How does an antibody grip a patch that mixes positive charge, negative charge and bare backbone? This site on the toxin CcdB from Alphaproteobacteria is made largely of loops, where arginines and acidic residues lie among glycines and a few hydrophobic side chains. A binder has to accommodate them all within a small area.

Target sequence: MAQFDVYRNRNTASREAIPYFLLLQHEVIETRALRVVVPLVPLSRAELPISRLNPIFEIEERKFILSMLEIAGISTSFLGGDIVTSLSHRRDEIIAAVDFLVTGI

Starting antibody Fv: VH: EVQLQQSGAELVRAGSSVKMSCKASGYTFTDYDMNWVKQRPGQGLEWIGYIYPDDGETKYNEKFKGKTTLTVDKSSSTAYMQLRSLTSEDSAVYFCARTNKELLSQAMDYWGQGTTLTVSS VL: DIQMTQTTSSLSASLGDRVTISCRASQDIRNYLNWYQQKPDGTVSLLIYYASRLQSGVPSRFSGSGSGTDYSLTISNLEQEDIATYFCQQGLRSPRTFGGGTKLEIK

Backbone model:
Amino acid sequence: MAQFDVYRNRNTASREAIPYFLLLQHEVIETRALRVVVPLVPLSRAELPISRLNPIFEIEERKFILSMLEIAGISTSFLGGDIVTSLSHRRDEIIAAVDFLVTGI
Amino acid sequence: EVQLQQSGAELVRAGSSVKMSCKASGYTFTDYDMNWVKQRPGQGLEWIGYIYPDDGETKYNEKFKGKTTLTVDKSSSTAYMQLRSLTSEDSAVYFCARTNKELLSQAMDYWGQGTTLTVSS
Amino acid sequence: DIQMTQTTSSLSASLGDRVTISCRASQDIRNYLNWYQQKPDGTVSLLIYYASRLQSGVPSRFSGSGSGTDYSLTISNLEQEDIATYFCQQGLRSPRTFGGGTKLEIK
Repeated sequence: MAQFDVYRNRNTASREAIPYFLLLQHEVIETRALRVVVPLVPLSRAELPISRLNPIFEIEERKFILSMLEIAGISTSFLGGDIVTSLSHRRDEIIAAVDFLVTGI
Repeated sequence: EVQLQQSGAELVRAGSSVKMSCKASGYTFTDYDMNWVKQRPGQGLEWIGYIYPDDGETKYNEKFKGKTTLTVDKSSSTAYMQLRSLTSEDSAVYFCARTNKELLSQAMDYWGQGTTLTVSS
Repeated sequence: DIQMTQTTSSLSASLGDRVTISCRASQDIRNYLNWYQQKPDGTVSLLIYYASRLQSGVPSRFSGSGSGTDYSLTISNLEQEDIATYFCQQGLRSPRTFGGGTKLEIK
């Protein structure tokens, strides 16, 4: 699971509201049970997006918002068996959103 | 200790079906994908597919769609693979192996001992 | 599909030698490369994951390297127990695919 890979959410209770997770955790940090992820949610679910905090991505021909406030450690068992896509080509936007969340800058 | 114990060798006639098992122990069965891998004598390894035991979601190698069916029994922590319309090309050793997503490359960290299938004409 | 190629199908070496087994992917697999050992009795075990990371319990004489499409497994100071066939495998996409294997014999 490399940083910025996108996985389907396998949790049946939440996968309608959260179809995908973005892996945010860097490969140098190996952990056993949990990985740090950010939900990718449908535009219709986005209540009050802040553009610097919530960049928009196209995944499987639909648009999703990176819900940075919902950053979490989740069990790797909730990540789909296949990598859907990688968002590494937009690394700078994702990191800027993390920086904004954490530092206000 | 993680263990994957596979069912014994099978000798079956061409045209019939066979179902083999892989019993898991030493870990939470529903948390890890179970893969199946084919090895013909003197040849390399072919990935057949995986099943996610929690909800039964499957992914198949296209070469094995229609040939194989993967299932699980969560109560016994056992994965099953059924092969149908057997031919001599199905004679092989079949492995089960779990994916560990905690490993970065989705590696298969534990393998069963293999089940030998011989298809007689 | 991503094809995995191990051009060397068999290899003979002496005890104590250093050997390198090569593996090439048909496209960039971003270090999603695993190495497996199959002993003569048929037992398969994971050696290396994510191109270069050693699985728990594997001796340190095993190491992996490479990136992109080109990867290698190195075995230093060969021991008798290293008689086996070595497979590379990509874990990036379905179908998961294996190299053809390299059989190691000790002369």

Residues are numbered sequentially along each chain, not by an antibody numbering scheme. Every structure and binding outcome here is computed, and none is measured.

## Heavy-chain Tyr50 to arginine

Where does the heavy-chain Y50R variant land relative to the starting design?

Result: Below it in predicted binding. Tyr50, in CDR-H2, rests against the target's Gly81. Arginine instead forms a salt bridge with target Asp82, but also brings positive charge near target Arg10. Heavy-chain Lys59 loses its own bridge to Asp82, and light-chain Arg53 stops packing on target Glu30. The variant seems to trade one bridge for another while adding repulsion and giving up a ring.

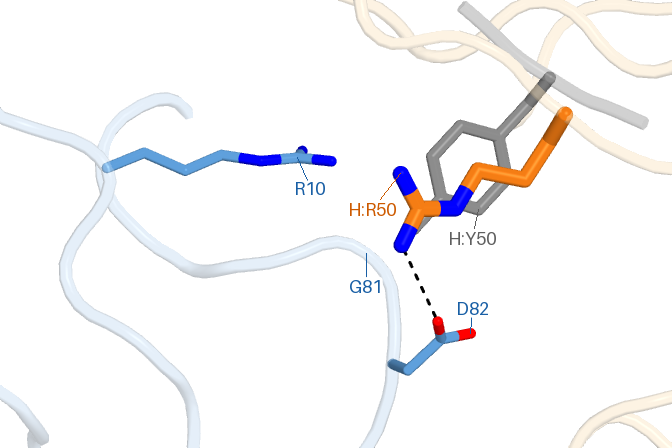
Heavy-chain Y50R with target Arg10, Gly81 and Asp82, showing the old side chain in gray, the new one in orange and target residues in blue. These views use one predicted model apiece and draw its polar contacts as dashes; a bond that most other predictions lack is treated as absent in the text.

## Heavy-chain Glu102 to aspartate

What does heavy-chain E102D do to binding?

Result: Enhanced binding is predicted. Glu102, in CDR-H3, packs on target Arg32 and hydrogen-bonds through its backbone to Arg35. Aspartate keeps both contacts and adds hydrogen bonds to the target's Thr76 and Ala33 backbone. The charge is unchanged, so the shorter side chain probably just positions its carboxylate better. E102D enters the working design.

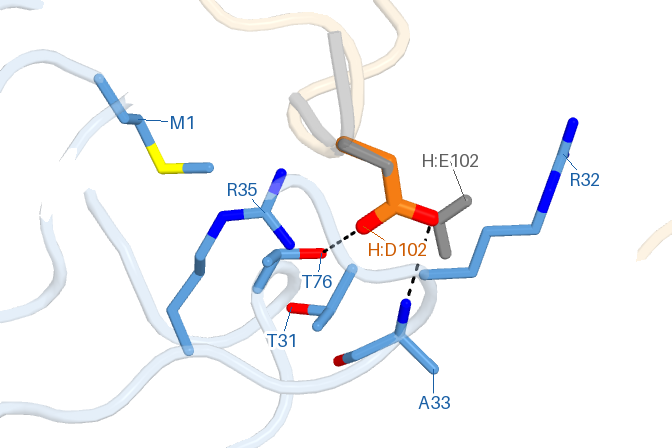
Heavy-chain E102D with target Arg32, Ala33, Arg35 and Thr76.

## Heavy-chain Gln106 to histidine

After heavy-chain Q106H, how well does the antibody bind?

Result: Better than before, according to the prediction. Gln106, also in CDR-H3, only grazes target Tyr7, Gly80, Gly81 and Ile83. Histidine packs against Tyr7 and Ile83 and hydrogen-bonds to Tyr7, while heavy-chain Leu104 gains packing on target Met1. A flat ring with polar nitrogens appears well suited to this partly hydrophobic spot. Q106H is carried forward.

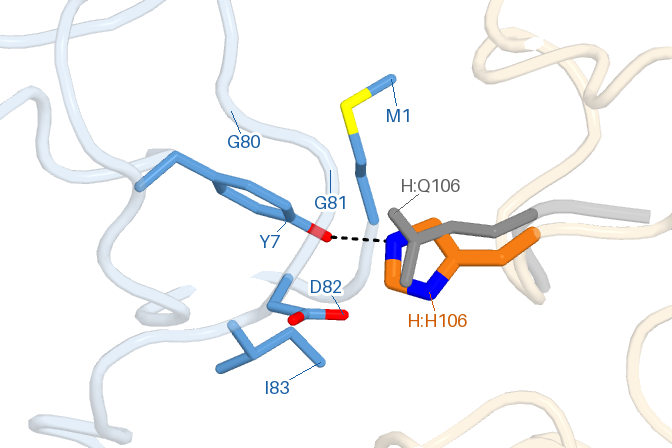
Heavy-chain Q106H with target Tyr7, Gly80, Gly81 and Ile83.

## Heavy-chain Lys101 to histidine, light-chain Arg30 to isoleucine

Where does heavy-chain K101H + light-chain R30I land relative to the working design?

Result: Far below it in the prediction. Lys101 sits near the like charge of target Arg10, but packs on Thr76 and hydrogen-bonds to the Leu79 backbone. Arg30, in CDR-L1, forms a salt bridge with target Asp5, which isoleucine cannot do. The variant yields no reliable bound structure, so its contacts are unknown and neither substitution can be singled out.

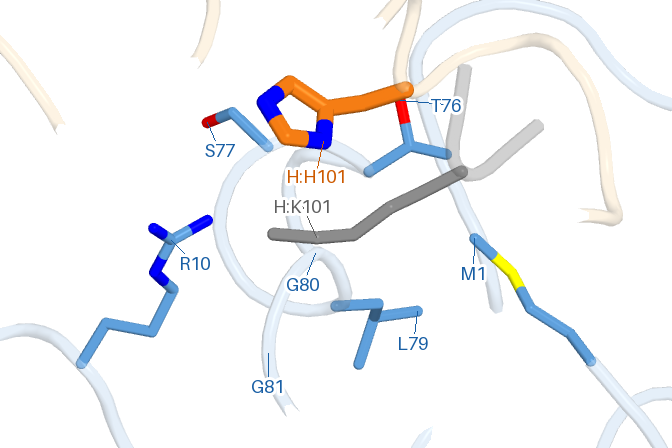
Heavy-chain K101H with target Arg10, Thr76 and Leu79.

## Heavy-chain Tyr52 to phenylalanine

What is the consequence of heavy-chain Y52F for binding?

Result: Predicted binding is essentially unaltered. Tyr52, in CDR-H2, packs on target Arg10 and hydrogen-bonds to the Ser77 backbone. Phenylalanine keeps the packing and loses the bond, suggesting that the hydroxyl contributes little. The working design retains tyrosine.

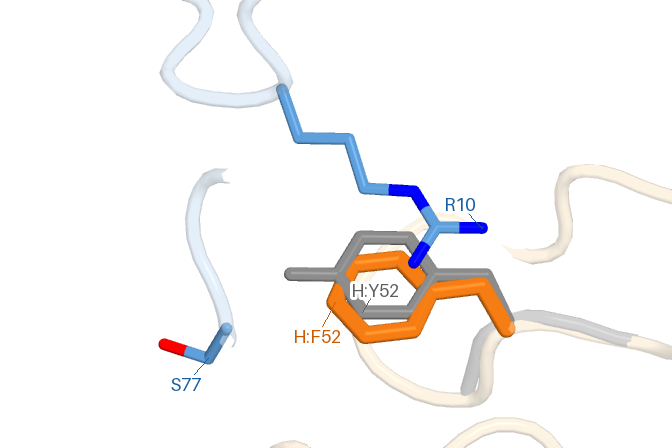
Heavy-chain Y52F with target Arg10 and Ser77.

## Light-chain Tyr32 to asparagine

How well does the antibody bind with light-chain Y32N?

Result: It is expected to bind much less well. Tyr32, in CDR-L1, packs on target Ala2 and Ile83 and hydrogen-bonds to Asp5 and the Ala2 backbone. Asparagine merely brushes target Met1, and heavy-chain His106 loses its packing on target Tyr7. The small amide is probably too short to fill the space the ring occupied.

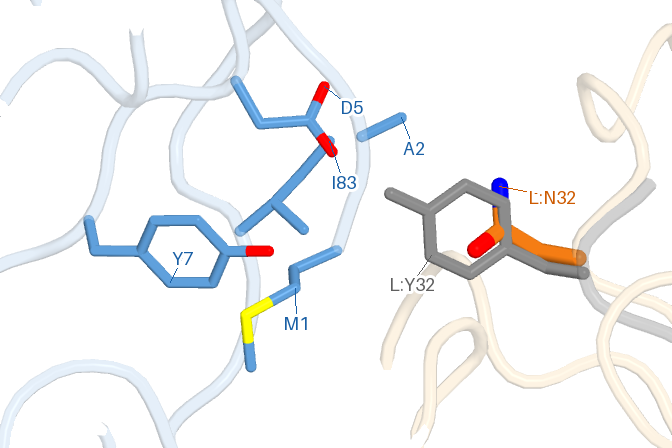
Light-chain Y32N with target Met1, Ala2, Asp5, Tyr7 and Ile83.

## Heavy-chain Tyr50 to isoleucine

How does heavy-chain Y50I compare with the working design?

Result: Its predicted binding falls far below. Tyr50 now packs on both Gly81 and Asp82 of the target, whereas isoleucine finds no stable contact. The neighbors rearrange: heavy-chain Asp54 and Asp55 gain salt bridges to target Arg10 as heavy-chain Asp33 loses its own, and heavy-chain Tyr52 trades its bond to target Ser77 for packing on Gly81. Hydrophobicity alone seems no replacement for a ring's reach and flat face.

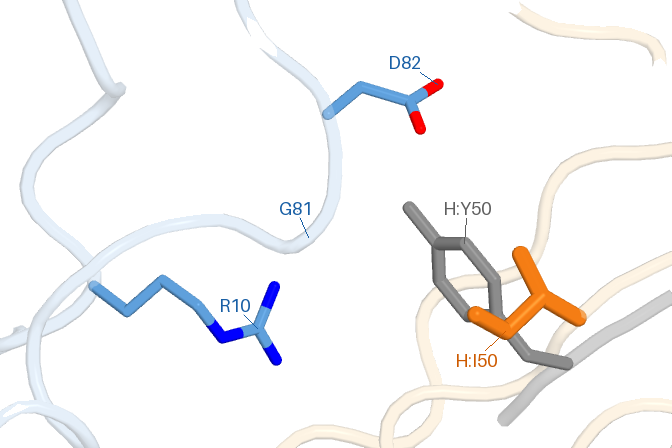
Heavy-chain Y50I with target Arg10, Gly81 and Asp82.

## Light-chain Tyr32 to phenylalanine

What does light-chain Y32F mean for binding?

Result: Little change is predicted. Phenylalanine gives up tyrosine's hydrogen bonds but still packs on target Ala2 and Ile83. Light-chain Arg30 and Tyr50 gain hydrogen bonds to the backbone of target Met1 and Ala2, respectively, while heavy-chain Leu104 loses its hold on Met1. Set beside Y32N, this suggests the ring matters more than the hydroxyl. Tyr32 stays.

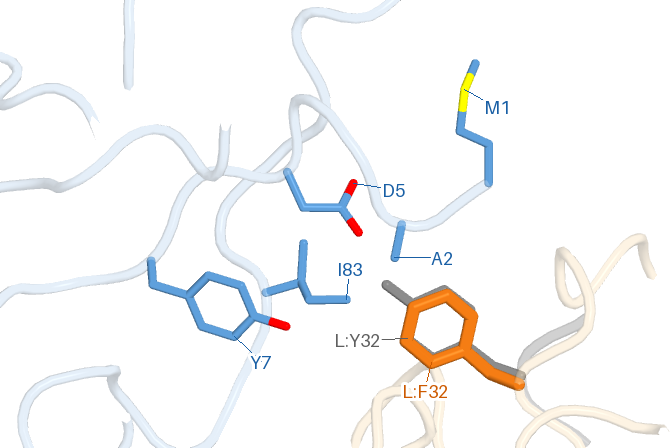
Light-chain Y32F with target Met1, Ala2, Asp5 and Ile83.

## Heavy-chain Tyr50 to lysine

After heavy-chain Y50K, how well does the antibody bind?

Result: Far less well, by prediction. Lysine replaces the ring lying against target Gly81 and Asp82, and no trustworthy bound structure emerges to explain the drop. As with arginine, lost ring packing and positive charge near target Arg10 are plausible causes.

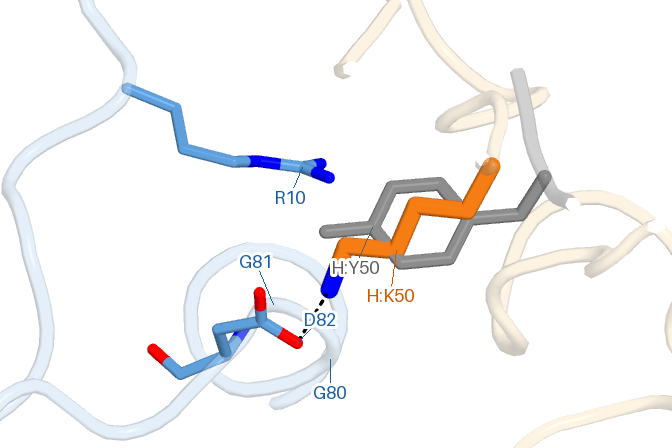
Heavy-chain Y50K with target Arg10, Gly81 and Asp82.

## Light-chain Arg30 to asparagine

Where does light-chain R30N land against the working design?

Result: Far below it in computed binding. Arginine's salt bridge to target Asp5 disappears, and the short, neutral asparagine hardly reaches target Ala2. A hydrogen bond gained between light-chain Tyr50 and target Glu27 does not make up the difference. With only one substitution in play, this points to the Asp5 bridge as an important anchor.

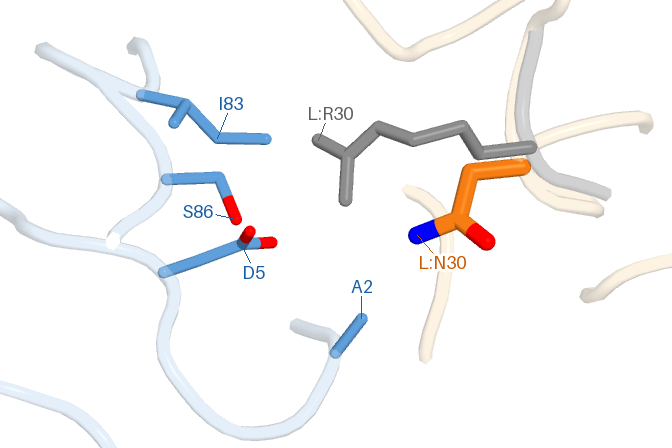
Light-chain R30N with target Ala2 and Asp5.

## Tyr50 to tryptophan in both chains

What is the binding consequence of heavy-chain Y50W + light-chain Y50W?

Result: Predicted binding is enhanced. Heavy-chain Trp50 preserves the packing on target Gly81 and Asp82 and adds a hydrogen bond to Asp82. In CDR-L2, where tyrosine packed on target Glu27, light-chain Trp50 covers Ala2 as well. Light-chain Tyr32 also gains packing on target Met1. Broader rings plausibly cover these loops better, though the gain cannot be assigned to either substitution alone. Both join the working design.

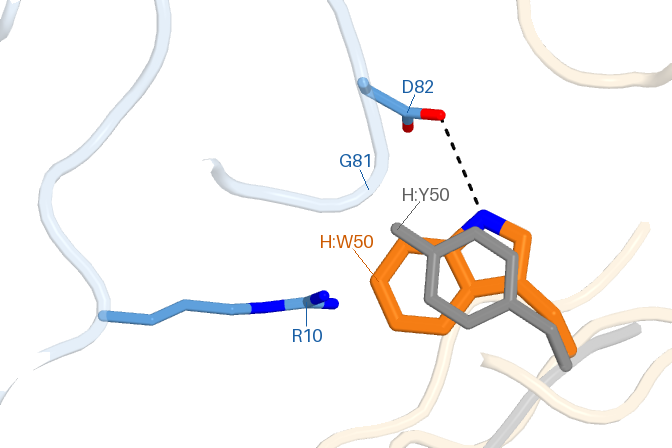
Heavy-chain Y50W with target Arg10, Gly81 and Asp82.

## Light-chain Ser94 to tryptophan

With light-chain S94W, how well does the antibody bind?

Result: Much less well than before in the model. Ser94, in CDR-L3, hydrogen-bonds to target Asp82. Tryptophan does so too, and adds packing on Gly81 and Asp82. However, heavy-chain Trp50 loses its bond to Asp82, and light-chain Tyr32 loses its packing on target Met1. Another bulky ring may crowd this loop, though the contacts only partly explain so large a drop.

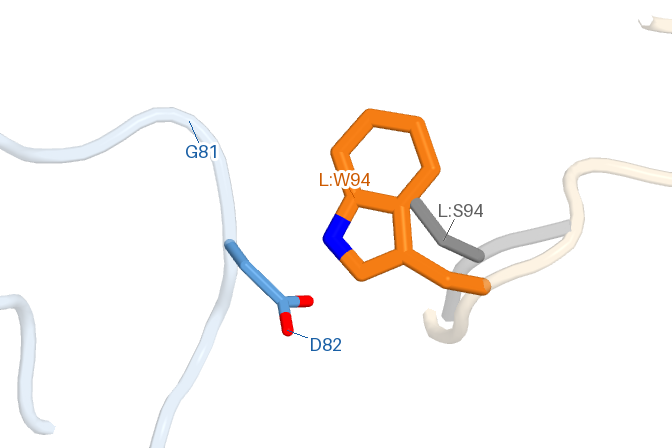
Light-chain S94W with target Gly81 and Asp82.

## Heavy-chain Tyr52 to methionine, light-chain Arg30 to asparagine

Where does heavy-chain Y52M + light-chain R30N stand relative to the working design?

Result: Far below it in predicted binding. Methionine keeps the packing on target Arg10 without the bond to Ser77, and asparagine again forfeits the bridge to target Asp5. In the heavy chain, Glu57 loses its bridge to Arg10, and Trp50 and Lys59 lose their polar links to target Asp82. Light-chain Leu92 gains packing on target Ile83. R30N was very costly alone, so methionine's own effect remains unclear.

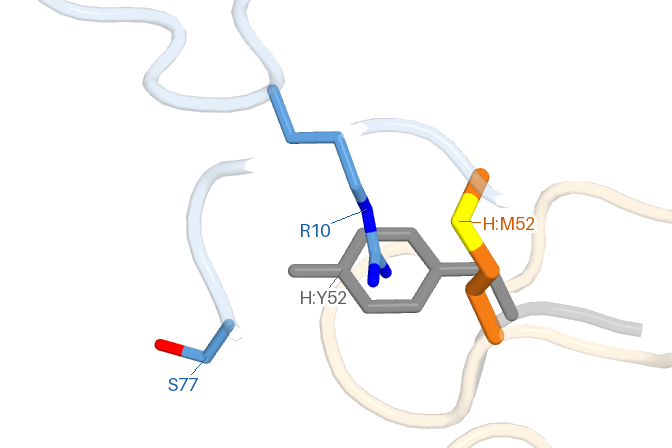
Heavy-chain Y52M with target Arg10 and Ser77.

## Heavy-chain Asp102 to leucine

How does heavy-chain D102L affect binding?

Result: Reduced binding is expected. Leucine packs on target Arg32, Ala33 and Thr76 and retains the backbone bond to Arg35, but cannot reproduce aspartate's hydrogen bonds to Ala33 and Thr76. Glutamate lacked those bonds too, so this spot seems to reward a precisely placed acceptor over added packing.

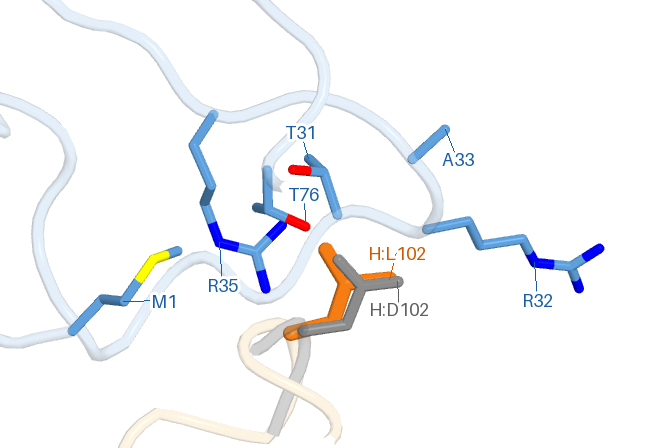
Heavy-chain D102L with target Arg32, Ala33, Arg35 and Thr76.

## Light-chain Tyr32 to methionine

After light-chain Y32M, how well does the antibody bind?

Result: Less well than before, the prediction says. Methionine still packs on target Met1, Ala2 and Ile83, but loses tyrosine's hydrogen bonds to Asp5 and the backbone of Met1 and Ala2. Phenylalanine did without such bonds at no clear cost, so the likelier problem is exchanging a rigid ring for a flexible chain.

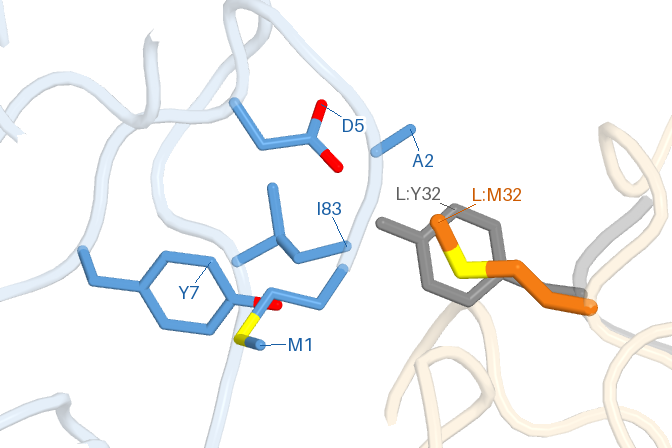
Light-chain Y32M with target Met1, Ala2, Asp5 and Ile83.

## What this target wants

The best design overall carries heavy-chain Y50W + E102D + Q106H and light-chain Y50W. It is predicted to bind far better than the start, with a confidently modelled interface.

Final sequence: VH: EVQLQQSGAELVRAGSSVKMSCKASGYTFTDYDMNWVKQRPGQGLEWIGWIYPDDGETKYNEKFKGKTTLTVDKSSSTAYMQLRSLTSEDSAVYFCARTNKDLLSHAMDYWGQGTTLTVSS VL: DIQMTQTTSSLSASLGDRVTISCRASQDIRNYLNWYQQKPDGTVSLLIYWASRLQSGVPSRFSGSGSGTDYSLTISNLEQEDIATYFCQQGLRSPRTFGGGTKLEIK

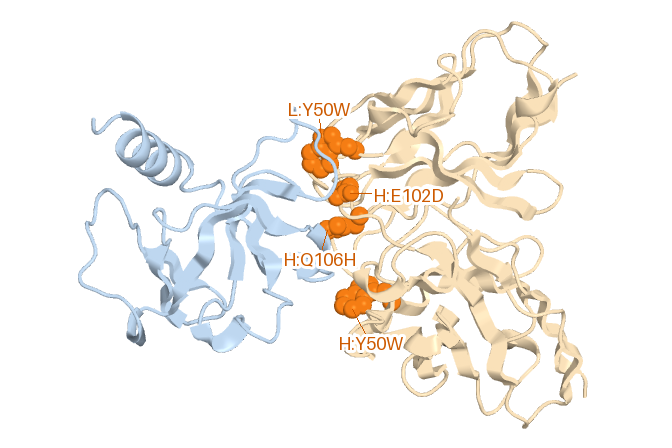
The whole final complex, with the target in pale blue, the binder in pale orange and side chains that differ from the start as orange spheres.

The predictions favor aromatic rings against the target's loops: at heavy-chain position 50 over Gly81 and Asp82, and at light-chain position 32 over Ala2 and Ile83. Tryptophan at position 50 of both chains is favored as a pair, while the hydroxyls of light-chain Tyr32 and heavy-chain Tyr52 each look dispensable. In CDR-H3, aspartate suits position 102, beside target Ala33 and Thr76, and histidine suits position 106, against target Tyr7 and Ile83.

They also favor keeping light-chain Arg30 paired with target Asp5. Other salt bridges persist in the final model without being tested directly: heavy-chain Asp33 and Glu57 with target Arg10, heavy-chain Lys59 and light-chain Arg96 with target Asp82, and light-chain Arg53 with target Glu30.

The changes to avoid, on these predictions, are a positive or aliphatic side chain at heavy-chain 50, a non-aromatic one at light-chain 32, a short neutral one at light-chain 30, a hydrophobic one at heavy-chain 102, and a bulky ring in place of light-chain Ser94.